Designing a minibinder for a DjlA N-terminal domain protein

The target was a co-chaperone DjlA N-terminal domain-containing protein from unclassified Flavobacteriales, possibly just one domain of it. Its site was a mostly helical surface mixing hydrophobic, polar and charged side chains.

The target sequence: MEKQTNLSPLHCIFFIFQSFAYTTDGVLAEEEKKMIGNAMFRWTGSDEKQTRTIIQETLTWGQENIKTIKEQVETMISMIEFLKTQESFDLKKREYFLMDIRNIARSDGKFLDAEKKWHDMMSKQLGVEIKISGETDNAIQESLEKVEKRKIGFRR

The starting binder, 68 residues long: MDKIDKKLDKLDALIKNGKPRPEDKEEYKKIFKEAYKEFKEYEKKHGKDSKESEILRFILSMYAPIIQ

Predicted complex (target, then binder):
Amino acid sequence: MEKQTNLSPLHCIFFIFQSFAYTTDGVLAEEEKKMIGNAMFRWTGSDEKQTRTIIQETLTWGQENIKTIKEQVETMISMIEFLKTQESFDLKKREYFLMDIRNIARSDGKFLDAEKKWHDMMSKQLGVEIKISGETDNAIQESLEKVEKRKIGFRR
Amino acid sequence: MDKIDKKLDKLDALIKNGKPRPEDKEEYKKIFKEAYKEFKEYEKKHGKDSKESEILRFILSMYAPIIQ
Repeated sequence: MEKQTNLSPLHCIFFIFQSFAYTTDGVLAEEEKKMIGNAMFRWTGSDEKQTRTIIQETLTWGQENIKTIKEQVETMISMIEFLKTQESFDLKKREYFLMDIRNIARSDGKFLDAEKKWHDMMSKQLGVEIKISGETDNAIQESLEKVEKRKIGFRR
Repeated sequence: MDKIDKKLDKLDALIKNGKPRPEDKEEYKKIFKEAYKEFKEYEKKHGKDSKESEILRFILSMYAPIIQ
């Protein structure tokens, strides 16, 4: 399928997650794939089949439509703008989203300066303030654990 | 801005399977350094913290690890 008429908010969330997963070969490491998969499992409300479907469809769409690094970043920006229009993507979900991005970006033991600055700009665009203290990191981690237990479902 | 975009196009043409071929590695580094220099000039003229400068910095940061 070369072109999708409508990518869902869940497809956009996954696409943005993989944009923050960095590898030296431009291919996701297995550790990062597992982190992204677990996050998407939470976002689908613990629906394993839907999780696999969203990931597969998004990867296929990206392989067919995204040819350059610049296109990937521009597409990510467009998808963030789309997510901002979704009423179901409220402040709490935006907080969870940013925490998931932070965890994924840190999975290889690094959080590059450029990734930090982009994460901060994304927070501003989503209307979410991120505190930089160690207490903020702990609060984010506690929130992620609560989200995992509540099985966040993304509704349109 | 036009100069940076043209250099990014050249970098994209050198990327195969996520990185430049060994024979293109030095050309890639040269073009990237030129693009980064143009970005610093852009940053100086338009503001270090402007939205456009932050986006360009992120785009360039995606190209930088390939030369390592």

All structures and binding outcomes here were computed, not measured. Every mutation was made in the binder, and each variant was compared with the working design, the best one so far.

The first variant changed L to P at position 8, in helix 1, and R to Q at position 57, in helix 3. Neither had known contacts, since the starting binder could not be placed reliably on the target. Predicted binding was reduced. Placement stayed uncertain, though proline may have disturbed the helix.

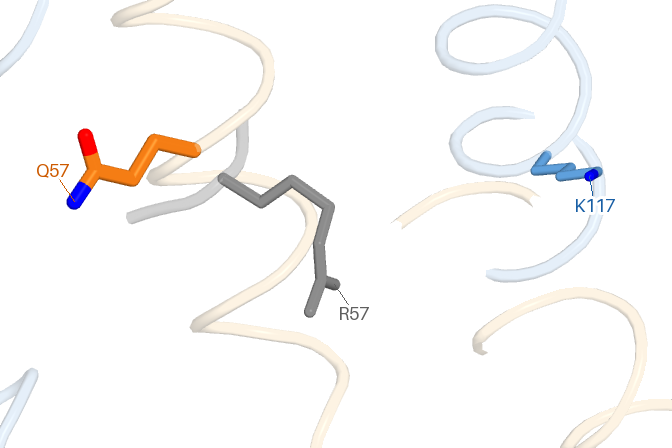
R to Q at position 57 with target K117; close-ups show the old side chain in gray, the new in orange and target residues in blue. These views use one predicted model apiece and draw its polar contacts as dashes; the text follows the consensus of the predictions, so the two can differ.

Next came K to L at loop position 19 and S to D at position 61 in helix 3, also without known partners. Predicted binding was essentially unchanged, and no dependable pose emerged.

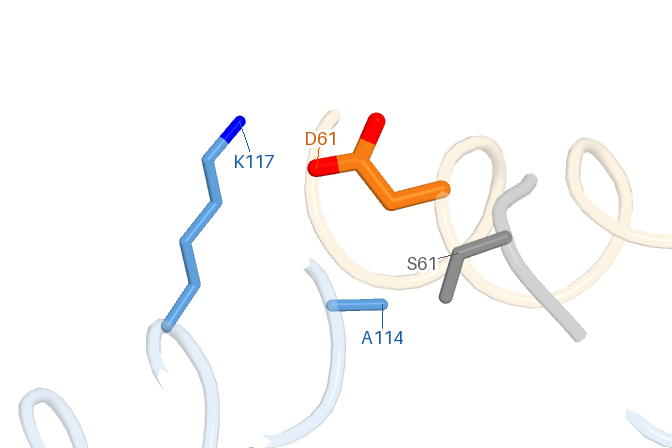
S to D at position 61, with target A114 and K117.

Two unplaced helix 3 residues followed: K to S at position 51 and F to H at position 58. The result was a predicted loss, with no reliable structure to explain it. The starting sequence remained the working design.

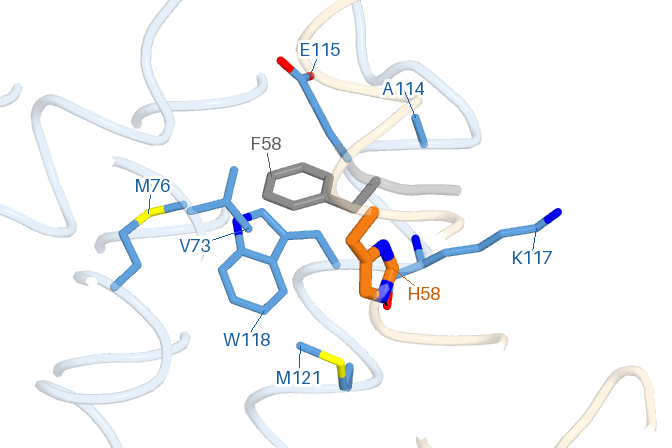
F to H at position 58, with target V73, W118 and M121.

Another variant changed L to F at position 8 and M to K at position 62 in helix 3, again with no established contacts. Predicted binding improved, and a pose took shape. F8 lay against target K70, while K62 touched target I69, formed a salt bridge with E115 and hydrogen-bonded to the backbone of S19 and F20. Either could have anchored the binder, and both were kept.

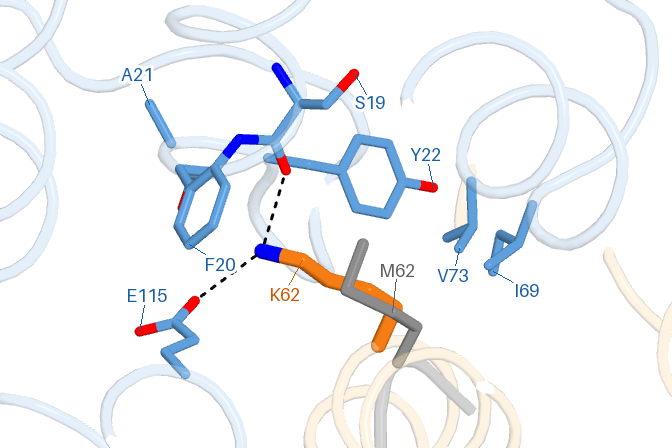
M to K at position 62, with target S19, F20, I69 and E115.

Then came I to N at position 59 and P to Q at position 65, in helix 3, where the old residues touched target V73 and T24 respectively. Predicted binding hardly moved, and the working design stayed. N59 still met V73, and Q65 reached target Y22 and L112 and hydrogen-bonded to T23. Binder K62 lost some contacts, so gains and losses may have cancelled.

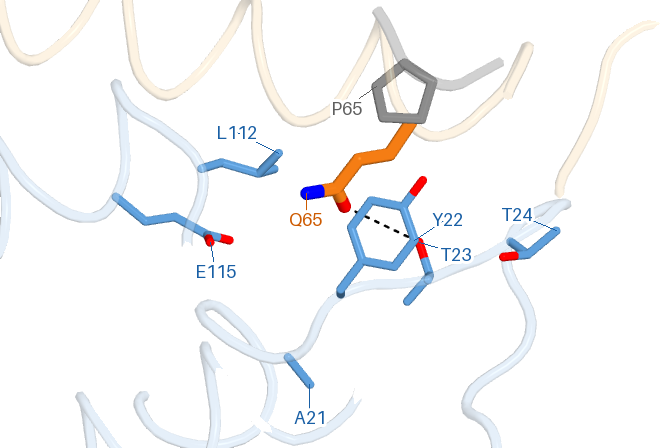
P to Q at position 65, with target Y22, T23, T24 and L112.

The next pair was F to L at position 58 and K to A at position 62. F58 had rested against target F20, V73, M76, E115 and W118, while K62 held its salt bridge and backbone hydrogen bonds. This brought a predicted gain, and both were carried forward. The binder shifted, setting L58 against target K117, W118 and M121 and A62 against T23, while binder Y63 hydrogen-bonded to the backbone of target K70. Smaller side chains perhaps allowed a better seating.

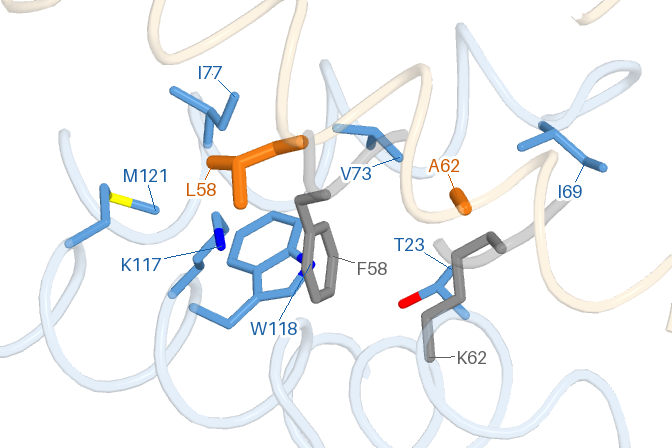
F to L at position 58 and K to A at position 62, with target T23, K117, W118 and M121.

Those positions changed again, L to F at 58 and A to N at 62, replacing the residues that touched target K117, W118, M121 and T23. Predicted binding was sharply reduced, and the pose became unreliable. Asparagine may have fitted poorly in alanine's space, although the mutations were not separated.

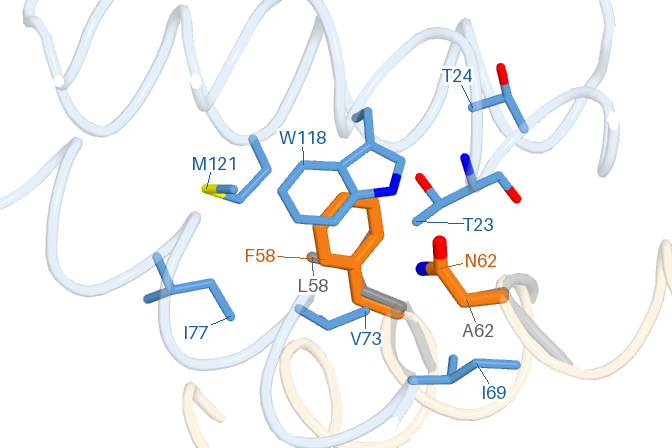
L to F at position 58 and A to N at position 62, overlaid on the earlier pose, with target T23, W118 and M121.

From the same contacts, L to F at position 58 was then paired with A to F at position 62. A large predicted loss followed. Both rings found hydrophobic partners, including target V73, M76 and W118, but the binder moved and its K51 lost a salt bridge to target E81. Bulk at 62 plausibly forced a poorer arrangement.

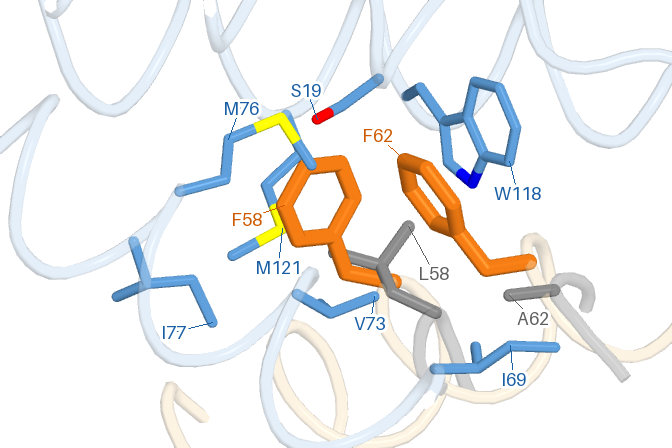
L to F at position 58 and A to F at position 62, with target V73, M76 and W118.

Next were D to F at position 5 in helix 1 and Y to E at position 63 in helix 3. D5 only grazed target K70, whereas Y63 leaned on target I69 and hydrogen-bonded to the K70 backbone. Predicted binding fell steeply, leaving no trustworthy pose. Glutamate probably could not replace tyrosine's ring and reach, though F5 may also have contributed.

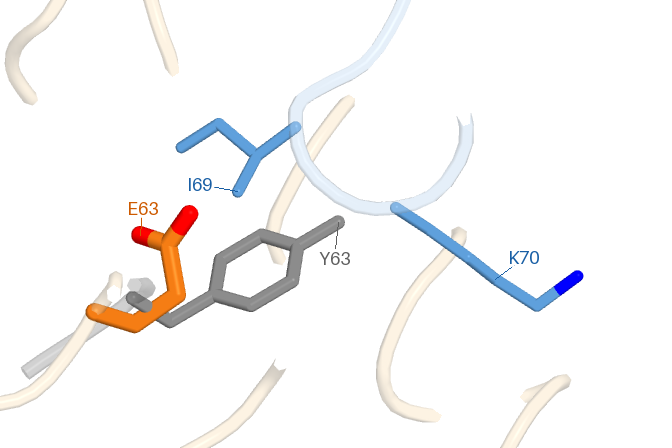
Y to E at position 63, overlaid on the earlier pose, with target I69 and K70.

In helix 1, F to Y at position 8 accompanied D to L at position 12, where the old residues touched target K70 and T68 respectively. The predicted loss was large, and the binder could no longer be placed. The added hydroxyl, or a greasy side chain beside the target's loop, may have been unwelcome.

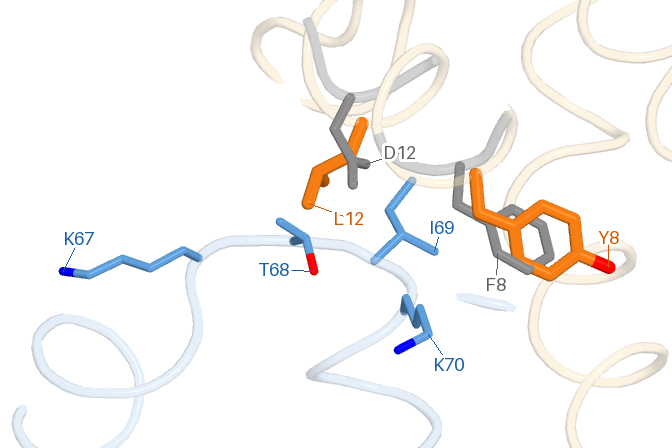
F to Y at position 8 and D to L at position 12, overlaid on the earlier pose, with target T68, I69 and K70.

Then D to Q at position 12 came with P to Q at position 65, replacing residues that touched target T68 and D25. Predicted binding was improved, and both joined the working design. Q12 kept T68 and hydrogen-bonded to the target backbone at I69, while Q65 did likewise at T24. Glutamine's long, neutral side chain likely suited these exposed backbone groups.

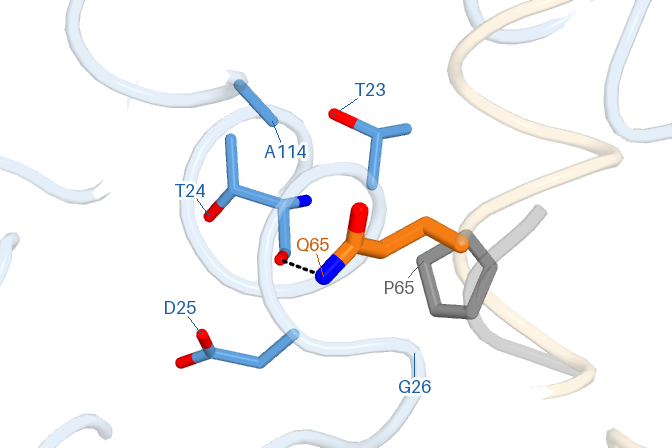
P to Q at position 65, with target T23, T24 and D25.

The following variant combined D to F at position 5, K to P at position 51 and I to L at position 59. D5 had brushed target K70, K51 had paired with E81, and I59 had pressed against K70 and V73. Predicted binding was greatly reduced. F5 reached target I69, K70 and V73, but the binder shifted, P51 and L59 made only glancing contact, and F8 and Q12 lost their former partners. A helical proline, the missing salt bridge or the intruding ring could each have been responsible.

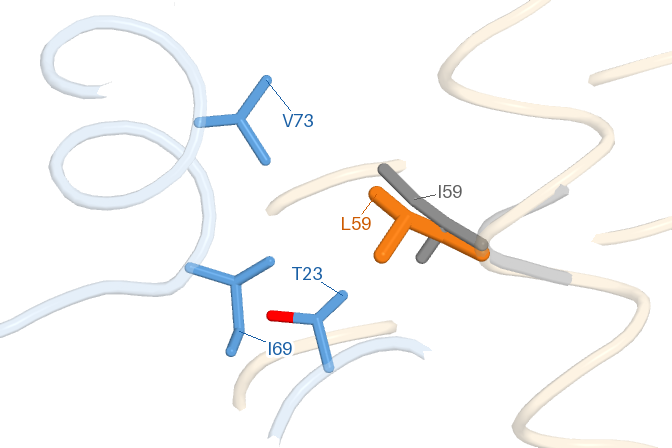
I to L at position 59, with the old binder overlaid on the new pose and target T23, I69 and V73.

In helix 3, I to V at position 55 was tried with L to F at position 58. I55 touched target I77, and L58 touched W118 and M121. Predicted binding stayed about level, so neither was kept. The partners were the same, suggesting some tolerance among hydrophobic side chains.

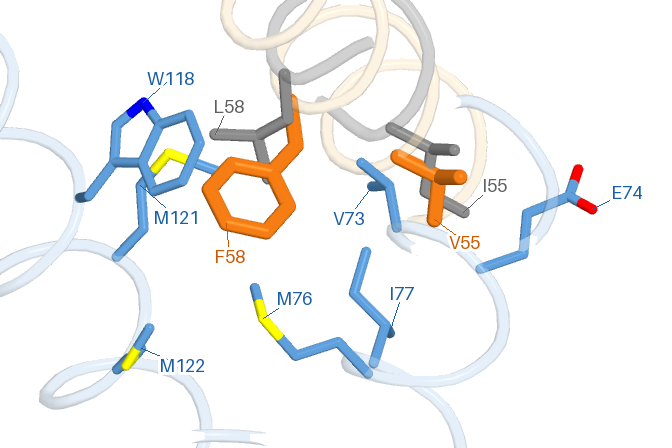
I to V at position 55 and L to F at position 58, with target I77, W118 and M121.

Next came Y to E at position 36 in helix 2, and S to M at 61 and I to N at 66 in helix 3. Y36 had no steady target partner, S61 skimmed target A114, and I66 touched I69. The outcome was a predicted gain, and all were retained. E36 stayed clear of the target and N66 loosened from I69, but M61 settled against target A114 and K117. Its longer nonpolar chain is a plausible, unisolated explanation.

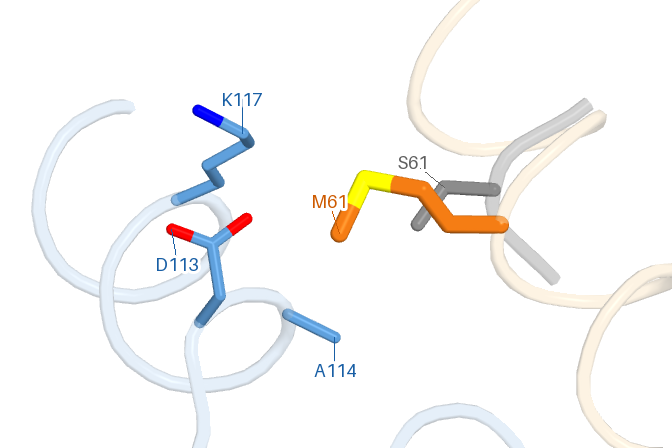
S to M at position 61, with target A114 and K117.

M to Q at position 1, a loop residue with no lasting target contact, was combined with L to F at position 58, which touched target K117, W118 and M121. Predicted binding improved, and both were carried forward. Q1 stayed off the interface and F58 kept the same partners. Binder E54 gained target M121, while Q65 lost its hydrogen bond. The ring may have filled the patch better, but the contacts did not settle this. Its acceptance pointed to position 62 as the likelier trouble when the two had changed together.

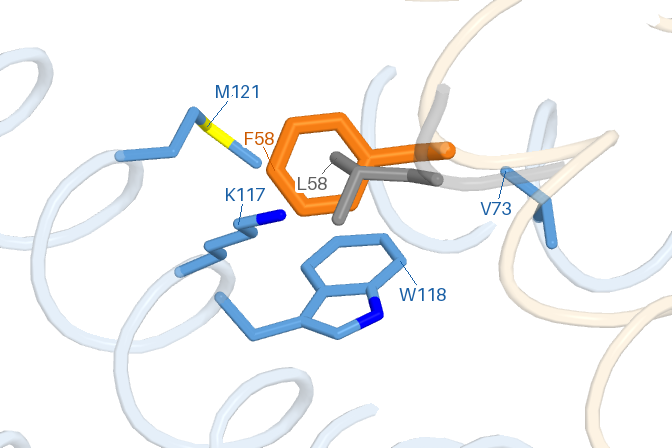
L to F at position 58, with target K117, W118 and M121.

Then I to L at loop position 15, which grazed target I69, accompanied F to S at position 58, which covered K117, W118 and M121. Predicted binding was reduced. L15 behaved as before, but S58 retained only W118, and binder M61 slid from target A114 to W118. Serine was probably too small and polar for this patch.

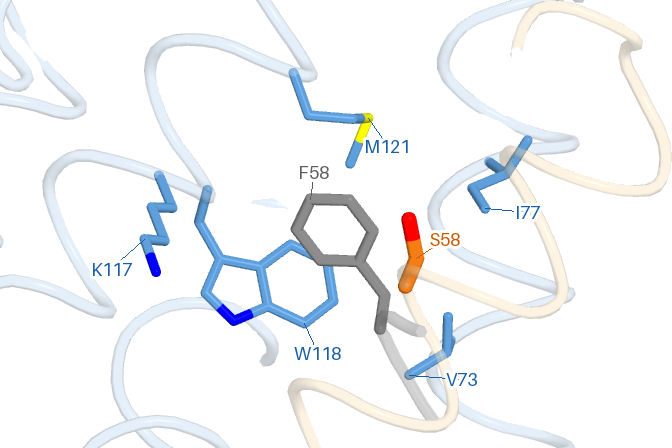
F to S at position 58, with target K117, W118 and M121.

Another variant changed D to R at position 5, at the edge of target K70, and E to F at position 54 in helix 3, against target M121. It produced a large predicted loss. F54 met target M121 and Q125, and R5 formed a salt bridge with E74, but R5 also sat near the positive K70. Binder F8, F58 and M61 each lost a partner, so repulsion or crowding may have outweighed the new contacts.

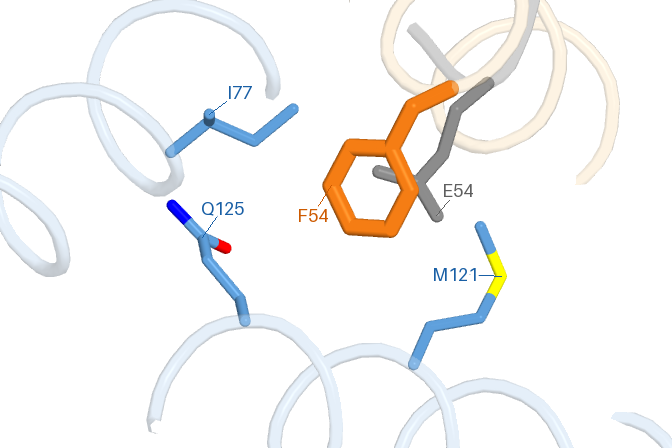
E to F at position 54, with target M121 and Q125.

The best design overall was therefore the one that added Q1 and restored F58. Its predicted binding was greatly improved over the start, with a confidently modelled interface.

Its sequence: QDKIDKKFDKLQALIKNGKPRPEDKEEYKKIFKEAEKEFKEYEKKHGKDSKESEILRFILMAYAQNIQ

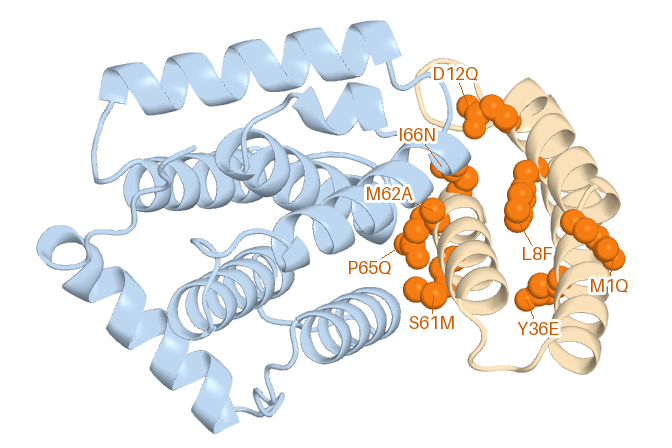
The final complex, with the target in pale blue, the binder in pale orange and side chains that differ from the start as orange spheres.

For this target, the predictions favored a largely hydrophobic face on binder helix 3. That meant phenylalanine or leucine at 58 against target K117, W118 and M121, methionine at 61 against A114 and K117, and branched hydrophobic residues at 55 and 59 against I77 and V73. Alanine at 62 and glutamine at 65 sat against target T23, and E54 met M121. Around target T68 to K70, the favored binder residues were F8 for packing, with Q12 and Y63 hydrogen-bonding to the backbone.

The predictions argued against small or polar residues at binder position 58, larger ones at 62 in this pose, phenylalanine or arginine at 5, proline at 8 or 51, and disturbing F8 or Y63. Because mutations always came together, these remain inferences about individual positions.